Biochemist: The site on this DUF5666 domain-containing protein from an Acidobacteriaceae bacterium poses a mixed chemical problem: a histidine-bearing loop offers hydrogen bonds, while helical lysines present greasy stems and charged tips. Our binder is an antibody Fv, numbered sequentially along each chain, with its residues marked HC (heavy) or LC (light).

The target is: MKKFVFGSLMAVSLCSFAAFADQLTGYVSDAHCGSAHSSPSEANSKCIDKCLKGGSDPVLVSNGKVMKFDADSKDKAAALAGKNVTVDGTVDGDVIKVNTIEEAKESK

The starting binder is: VH: QVQLVQSGAEVKKPGSSVKVSCKASGYTFTDYFINWVRQAPGQGLEWMGEINPLYGSTYYNEKFKAKATITADKSTSTAYMELSSLRSEDTAVYYCARGEMGPPFGLDYWGQGTTVTVSS VL: DIQMTQSPSSLSASVGDRVTITCRASQDVDDYLNWYQQKPGKAPKLLIYYADTLQSGVPSRFSGSGSGTDFTFTISSLQPEDIATYFCQQSDTYPYTFGGGTKVEIK

Structural biologist: The structures are computed rather than measured, so every effect on binding is a prediction. Initially, HC CDR1 and CDR2 gather around target H32, while HC CDR3 and the light chain meet target K46 and K50.

Biochemist: After HC P103→K, HC F105→Y and LC Y96→K together, does the Fv bind more or less avidly?

Structural biologist: Far less avidly, the prediction suggests. Originally, HC P103 and HC F105 lie against the target helix, and LC Y96 hydrogen-bonds to target K50. The variant has no reliable placement. Adding lysines opposite lysines may cause repulsion, but no single mutation can be blamed.

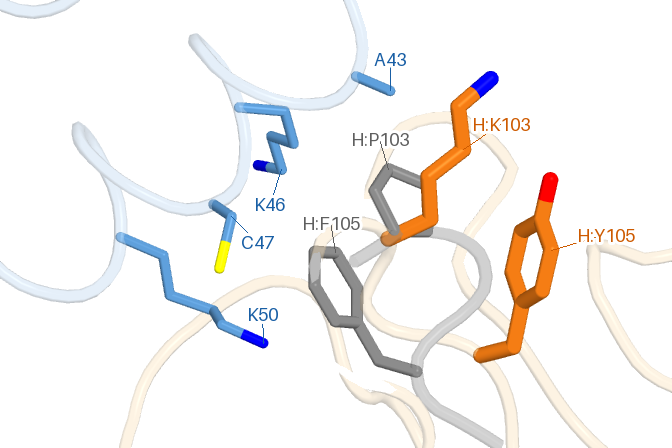
HC F105→Y and HC P103→K overlaid on the earlier pose near target A43, K46, C47 and K50, with old side chains gray, new ones orange and target residues blue. Throughout, dashed lines are the polar contacts of just the one model drawn; the discussion ignores those that don't recur across predictions.

Biochemist: Should HC F33→D with HC T58→S and LC D92→G be considered a downgrade?

Structural biologist: Yes, a large predicted downgrade, with no dependable binding geometry. It removes both the HC F33 ring against target H32 and the LC D92 salt bridge to target K46; HC T58 only grazes H32. Their effects cannot be separated.

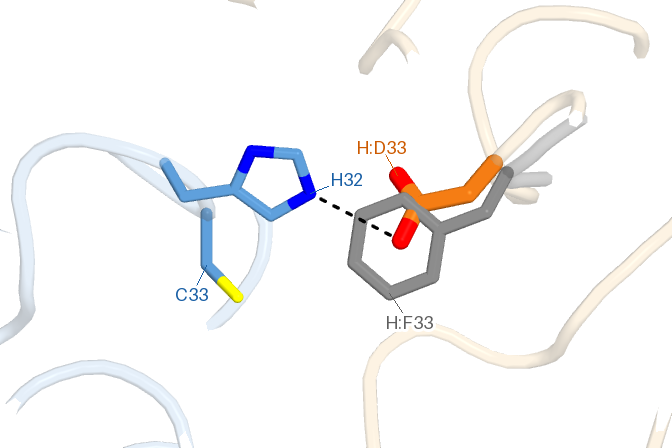
HC F33→D beside target H32 and C33.

Biochemist: Would HC F33→W alone hurt the grip?

Structural biologist: Yes, it should weaken binding greatly. Phenylalanine rests against target H32, whereas the tryptophan design finds no convincing fit. Aromatic character is apparently not enough, and the larger ring may crowd the histidine.

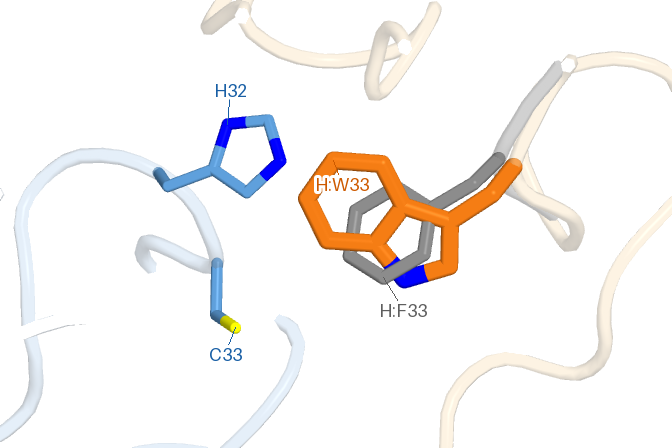
HC F33→W overlaid on the earlier pose, with target H32 and C33.

Biochemist: Does HC S57→R improve or worsen binding?

Structural biologist: It worsens predicted binding sharply. This CDR2 serine nestles against target H32 and hydrogen-bonds to it through backbone and side chain. Arginine leaves the placement uncertain, plausibly because it is too long for such close quarters.

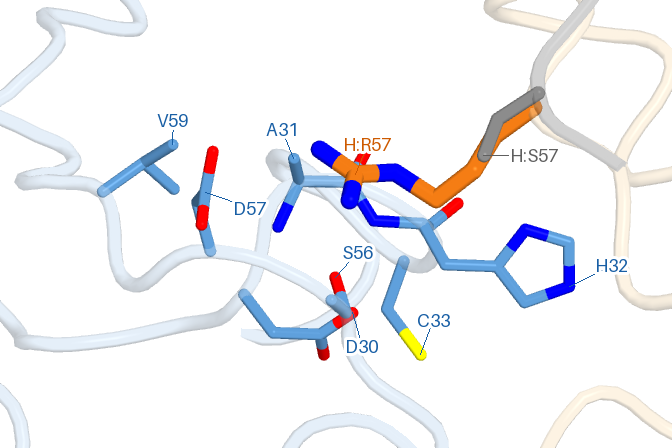
HC S57→R overlaid on the earlier pose, near target A31, H32 and C33.

Biochemist: Is the design with LC S91→F, LC D92→N and LC Y94→R a poorer binder than the baseline?

Structural biologist: Yes, a much poorer one in the prediction, with no trustworthy arrangement. In this CDR3 loop, LC S91 skims target K50, LC D92 pairs with K46, and LC Y94 covers K50 and C51. Added bulk, lost negative charge and new positive charge could each contribute.

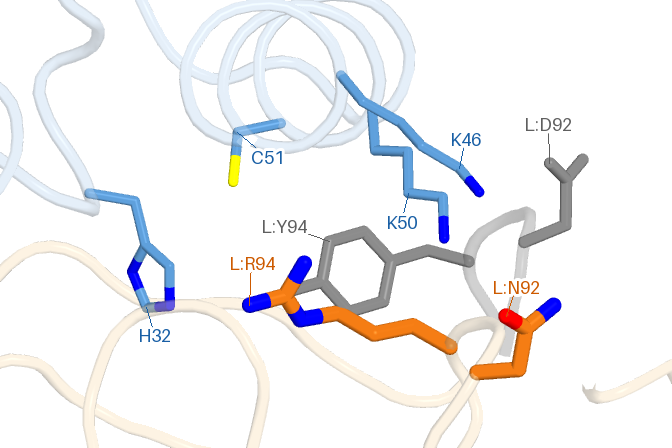
LC Y94→R and LC D92→N near target H32, K46, K50 and C51.

Biochemist: What verdict would you give HC Y59→T?

Structural biologist: Favourable; predicted binding goes up, and this becomes the baseline. Tyrosine leans on target G54, whereas threonine only brushes G54 and H32. The contacts do not explain the gain, though a smaller side chain might let CDR2 settle more comfortably.

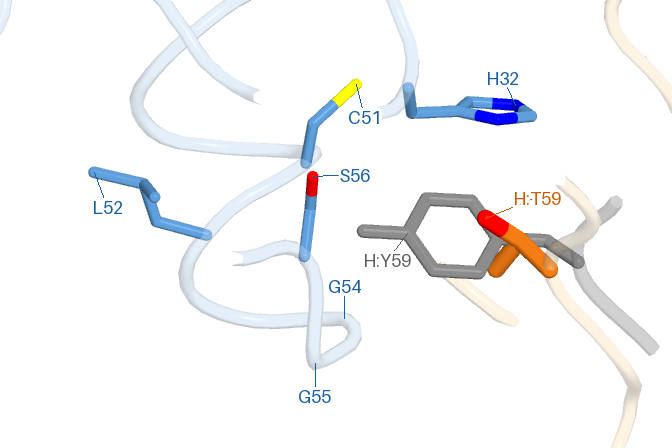
HC Y59→T near target H32, C51 and G54.

Biochemist: After LC D92→Y, is binding more or less avid?

Structural biologist: Less avid, according to the model. Aspartate makes a salt bridge and a backbone hydrogen bond to target K46; tyrosine merely grazes K50 and K53. HC F105 also loses target K46, and HC M101 loses A36. New contacts, including a hydrogen bond from LC Y32 to K46, apparently fail to compensate.

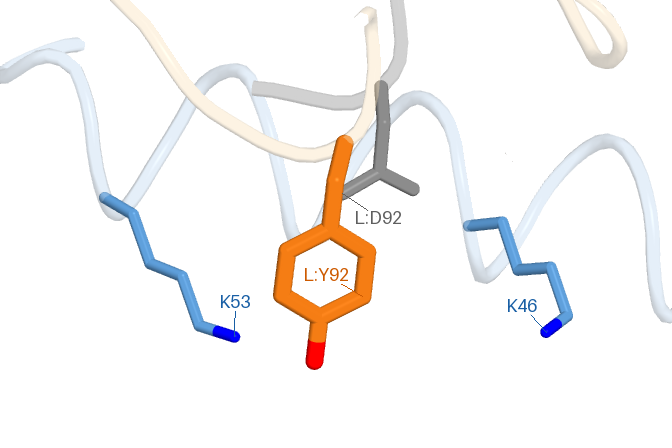
LC D92→Y with target K46 and K53.

Biochemist: Is LC Y94→K a step down from the baseline?

Structural biologist: Yes, a steep predicted drop. The tyrosine lies across target K50 and C51, and with lysine the complex cannot be placed with confidence. I infer that a flat ring suits the stem of K50 better than another flexible cation does.

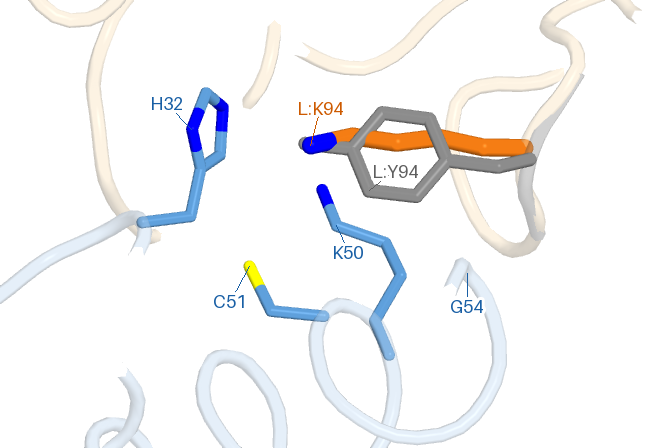
LC Y94→K overlaid on the earlier pose, with target H32, K50, C51 and G54.

Biochemist: Would HC P103→M loosen the binder's hold?

Structural biologist: Yes, it is expected to weaken binding severely. Proline sits against target A43 and K46, while methionine yields no settled pose. Hydrophobicity alone seems insufficient; proline's compact ring may both fit the helix and shape CDR3.

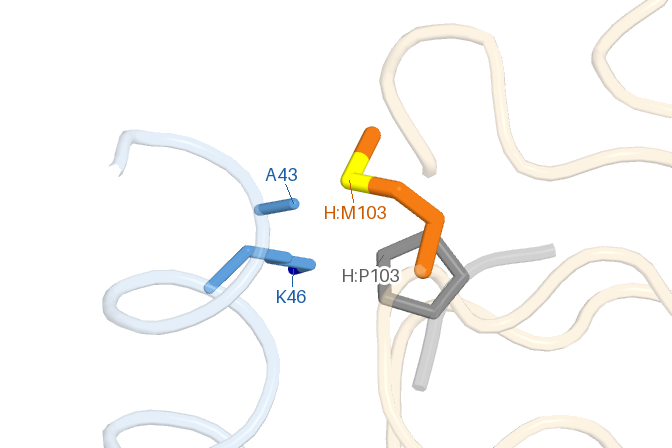
HC P103→M beside target A43 and K46.

Biochemist: Can you tell me whether LC D92→W helps or harms binding?

Structural biologist: It harms predicted binding. Tryptophan gives up the aspartate's bonds to target K46 for a glancing touch on K50. As with tyrosine, HC F105 loses target K46 and HC M101 loses A36, suggesting that a bulky ring here also disturbs HC CDR3.

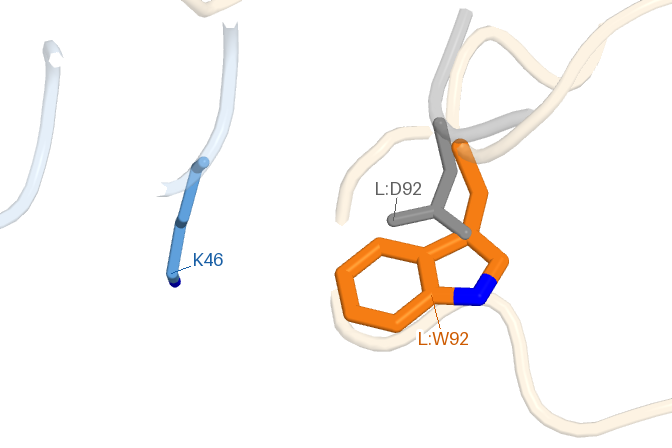
LC D92→W with target K46.

Biochemist: Does LC Y32→R make a poorer binder?

Structural biologist: Yes, a far poorer predicted binder. This CDR1 tyrosine lies alongside target K46, and the arginine design has no credible docking arrangement. It probably trades useful packing for repulsion between positive charges.

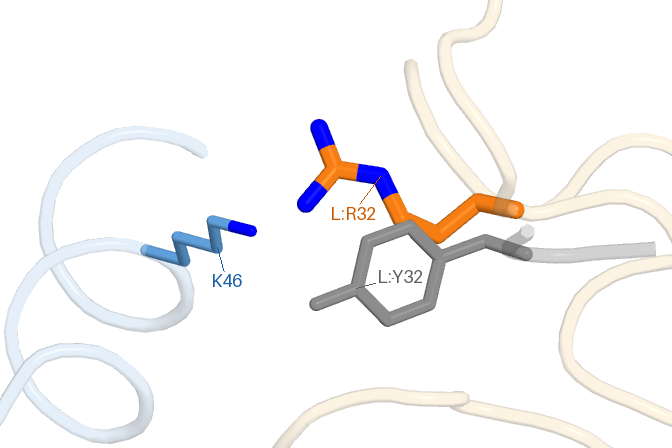
LC Y32→R beside target K46.

Biochemist: How would you judge HC T59→S?

Structural biologist: Neutral; predicted binding is flat, so threonine stays. Serine keeps the faint contact with target H32 and drops the one with G54. Threonine's methyl group appears to matter little.

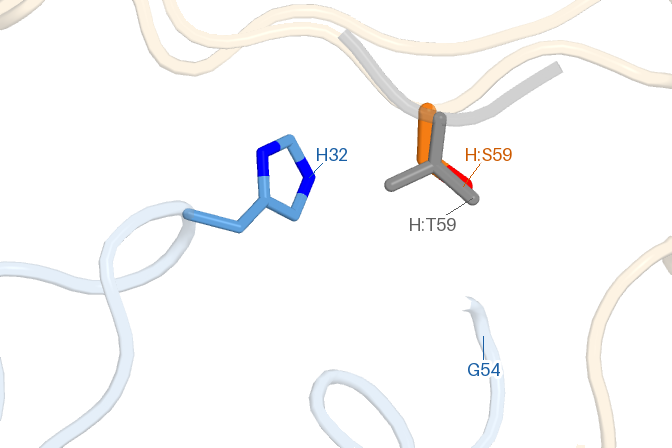
HC T59→S with target H32 and G54.

Biochemist: After HC S57→P, does the Fv bind more or less avidly?

Structural biologist: Apparently neither; modelled binding looks unchanged, and serine is retained. Proline loses the side-chain hydrogen bond to target H32 but keeps a backbone one and meets A31. HC E50 and HC T59 close against H32, and HC N52 bonds to the target C33 backbone. These gains may offset the loss, so compactness could matter more than the hydroxyl.

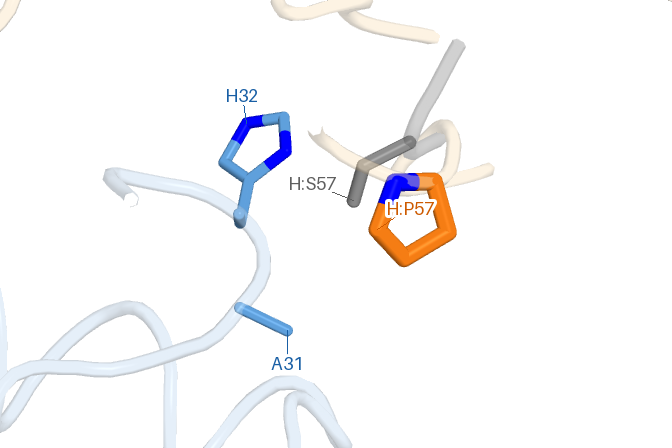
HC S57→P beside target A31 and H32.

Biochemist: Would you call LC S91→D a downgrade?

Structural biologist: No, essentially a lateral move in the prediction, and it is not carried forward. Serine and aspartate both only skim target K50. No salt bridge forms, which may be why the added charge brings nothing.

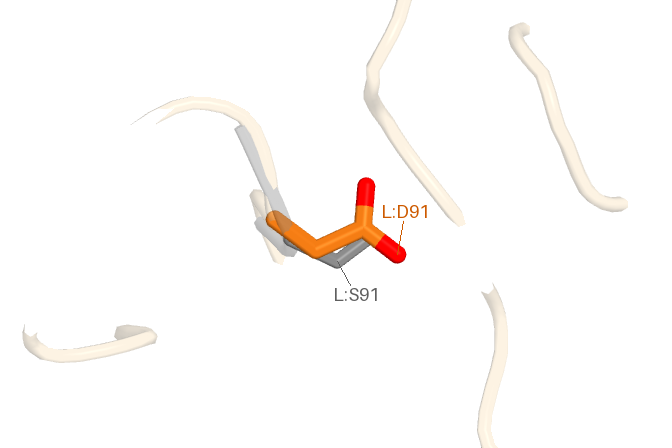
LC S91→D, with no target residue close enough to be drawn.

Biochemist: Would HC P103→G hurt the grip?

Structural biologist: Yes, it should weaken binding, though less than methionine. Glycine leaves target K46 and scarcely reaches A43. HC P104 and LC D92 now lie against K46, but HC F105 loses its packing on K46, C47 and K50. That fits the idea that proline holds the loop in shape.

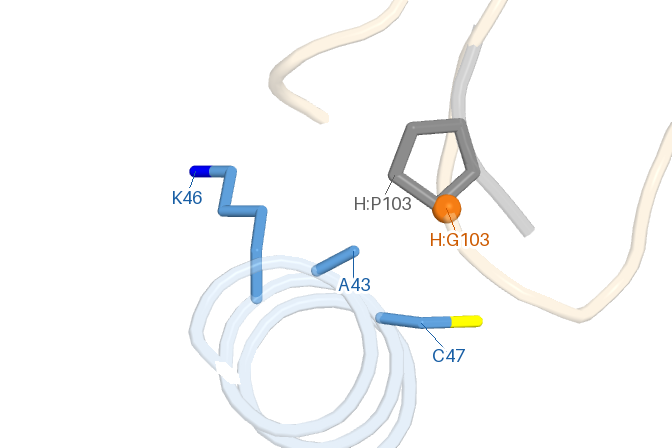
HC P103→G with target A43, K46 and C47.

Biochemist: Does HC I51→T improve or worsen binding?

Structural biologist: Neither; it looks neutral in the model, and isoleucine stays. Both residues have only marginal contact with target H32, so the change in polarity probably goes unfelt there.

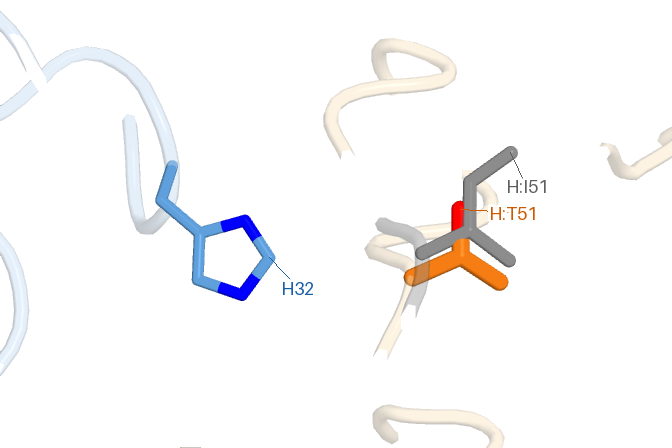
HC I51→T near target H32.

Biochemist: Is the LC Y96→D design a poorer binder than the baseline?

Structural biologist: No, it is predicted to be better, and it becomes the baseline. Tyrosine's hydrogen bond to target K50 gives way to a salt bridge, and the LC S91 backbone gains a hydrogen bond to the same lysine. HC M101 loses its packing against target A36, but a well-placed carboxylate seems to outweigh that.

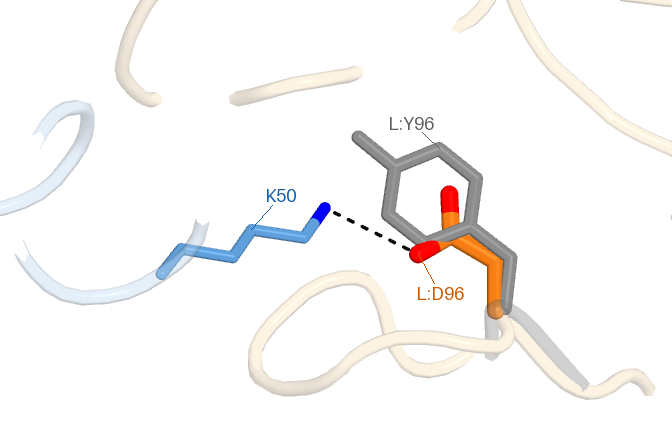
LC Y96→D with target K50.

Biochemist: What is your verdict on HC Y55→E, HC G106→S and LC D92→Q together?

Structural biologist: Favourable; predicted binding rises, and all three are kept. HC E55 preserves the tyrosine's contact with target G34 and hydrogen bonds to S35, but loses V66. HC position 106 makes no lasting contact either way. LC Q92 gives up the bonds to target K46 and only grazes K50, and LC Y32 also leaves K46.

Meanwhile, HC F33 gains target C47, HC L54 meets A36, and HC N52 bonds to the C33 backbone. A closer fit there may repay the lost salt bridge, but no mutation can be credited individually.

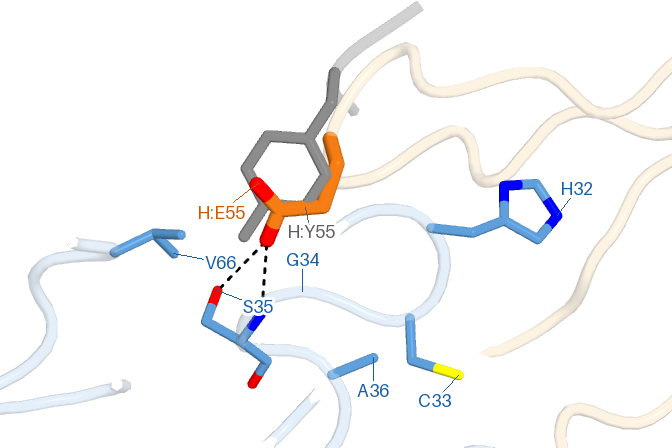
HC Y55→E near target G34, S35, A36 and V66.

Biochemist: Which design comes out best overall?

Structural biologist: The one carrying HC Y55→E, HC Y59→T, HC G106→S, LC D92→Q and LC Y96→D. It is predicted to bind far better than the start, although its modelled interface is only moderately confident.

Its sequence is: VH: QVQLVQSGAEVKKPGSSVKVSCKASGYTFTDYFINWVRQAPGQGLEWMGEINPLEGSTTYNEKFKAKATITADKSTSTAYMELSSLRSEDTAVYYCARGEMGPPFSLDYWGQGTTVTVSS VL: DIQMTQSPSSLSASVGDRVTITCRASQDVDDYLNWYQQKPGKAPKLLIYYADTLQSGVPSRFSGSGSGTDFTFTISSLQPEDIATYFCQQSQTYPDTFGGGTKVEIK

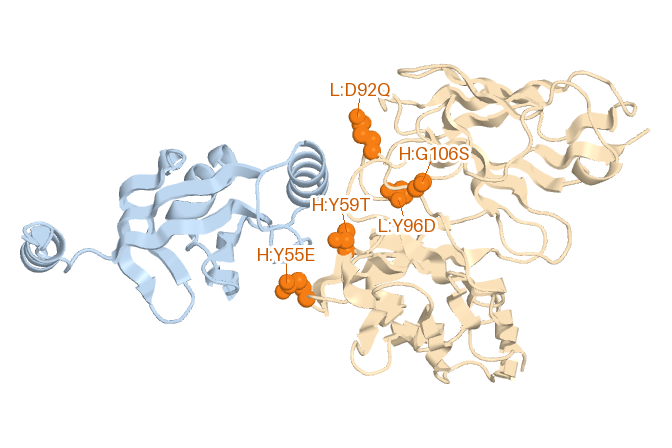
The final complex, with the target pale blue, the binder pale orange and side chains that differ from the start as orange spheres.

Biochemist: What does this target want from a binder?

Structural biologist: Around target H32, the predictions favor a snug fit: phenylalanine at HC 33, compact serine or proline at HC 57, and small threonine or serine at HC 59. HC E50, HC N52, HC E55 and the HC M101 backbone supply hydrogen bonds along that target loop.

On the helix, they favor proline at HC 103, the rings of HC F105 and LC Y94 against target K50, and aspartate at LC 96 to meet its charge. An acid seems to help where it actually pairs, and the salt bridge to target K46 can be spared in at least one combination.

They argue against extra bulk at HC 33 or HC 57, replacing HC P103, large aromatics at LC 92, and positive side chains facing target K46 and K50.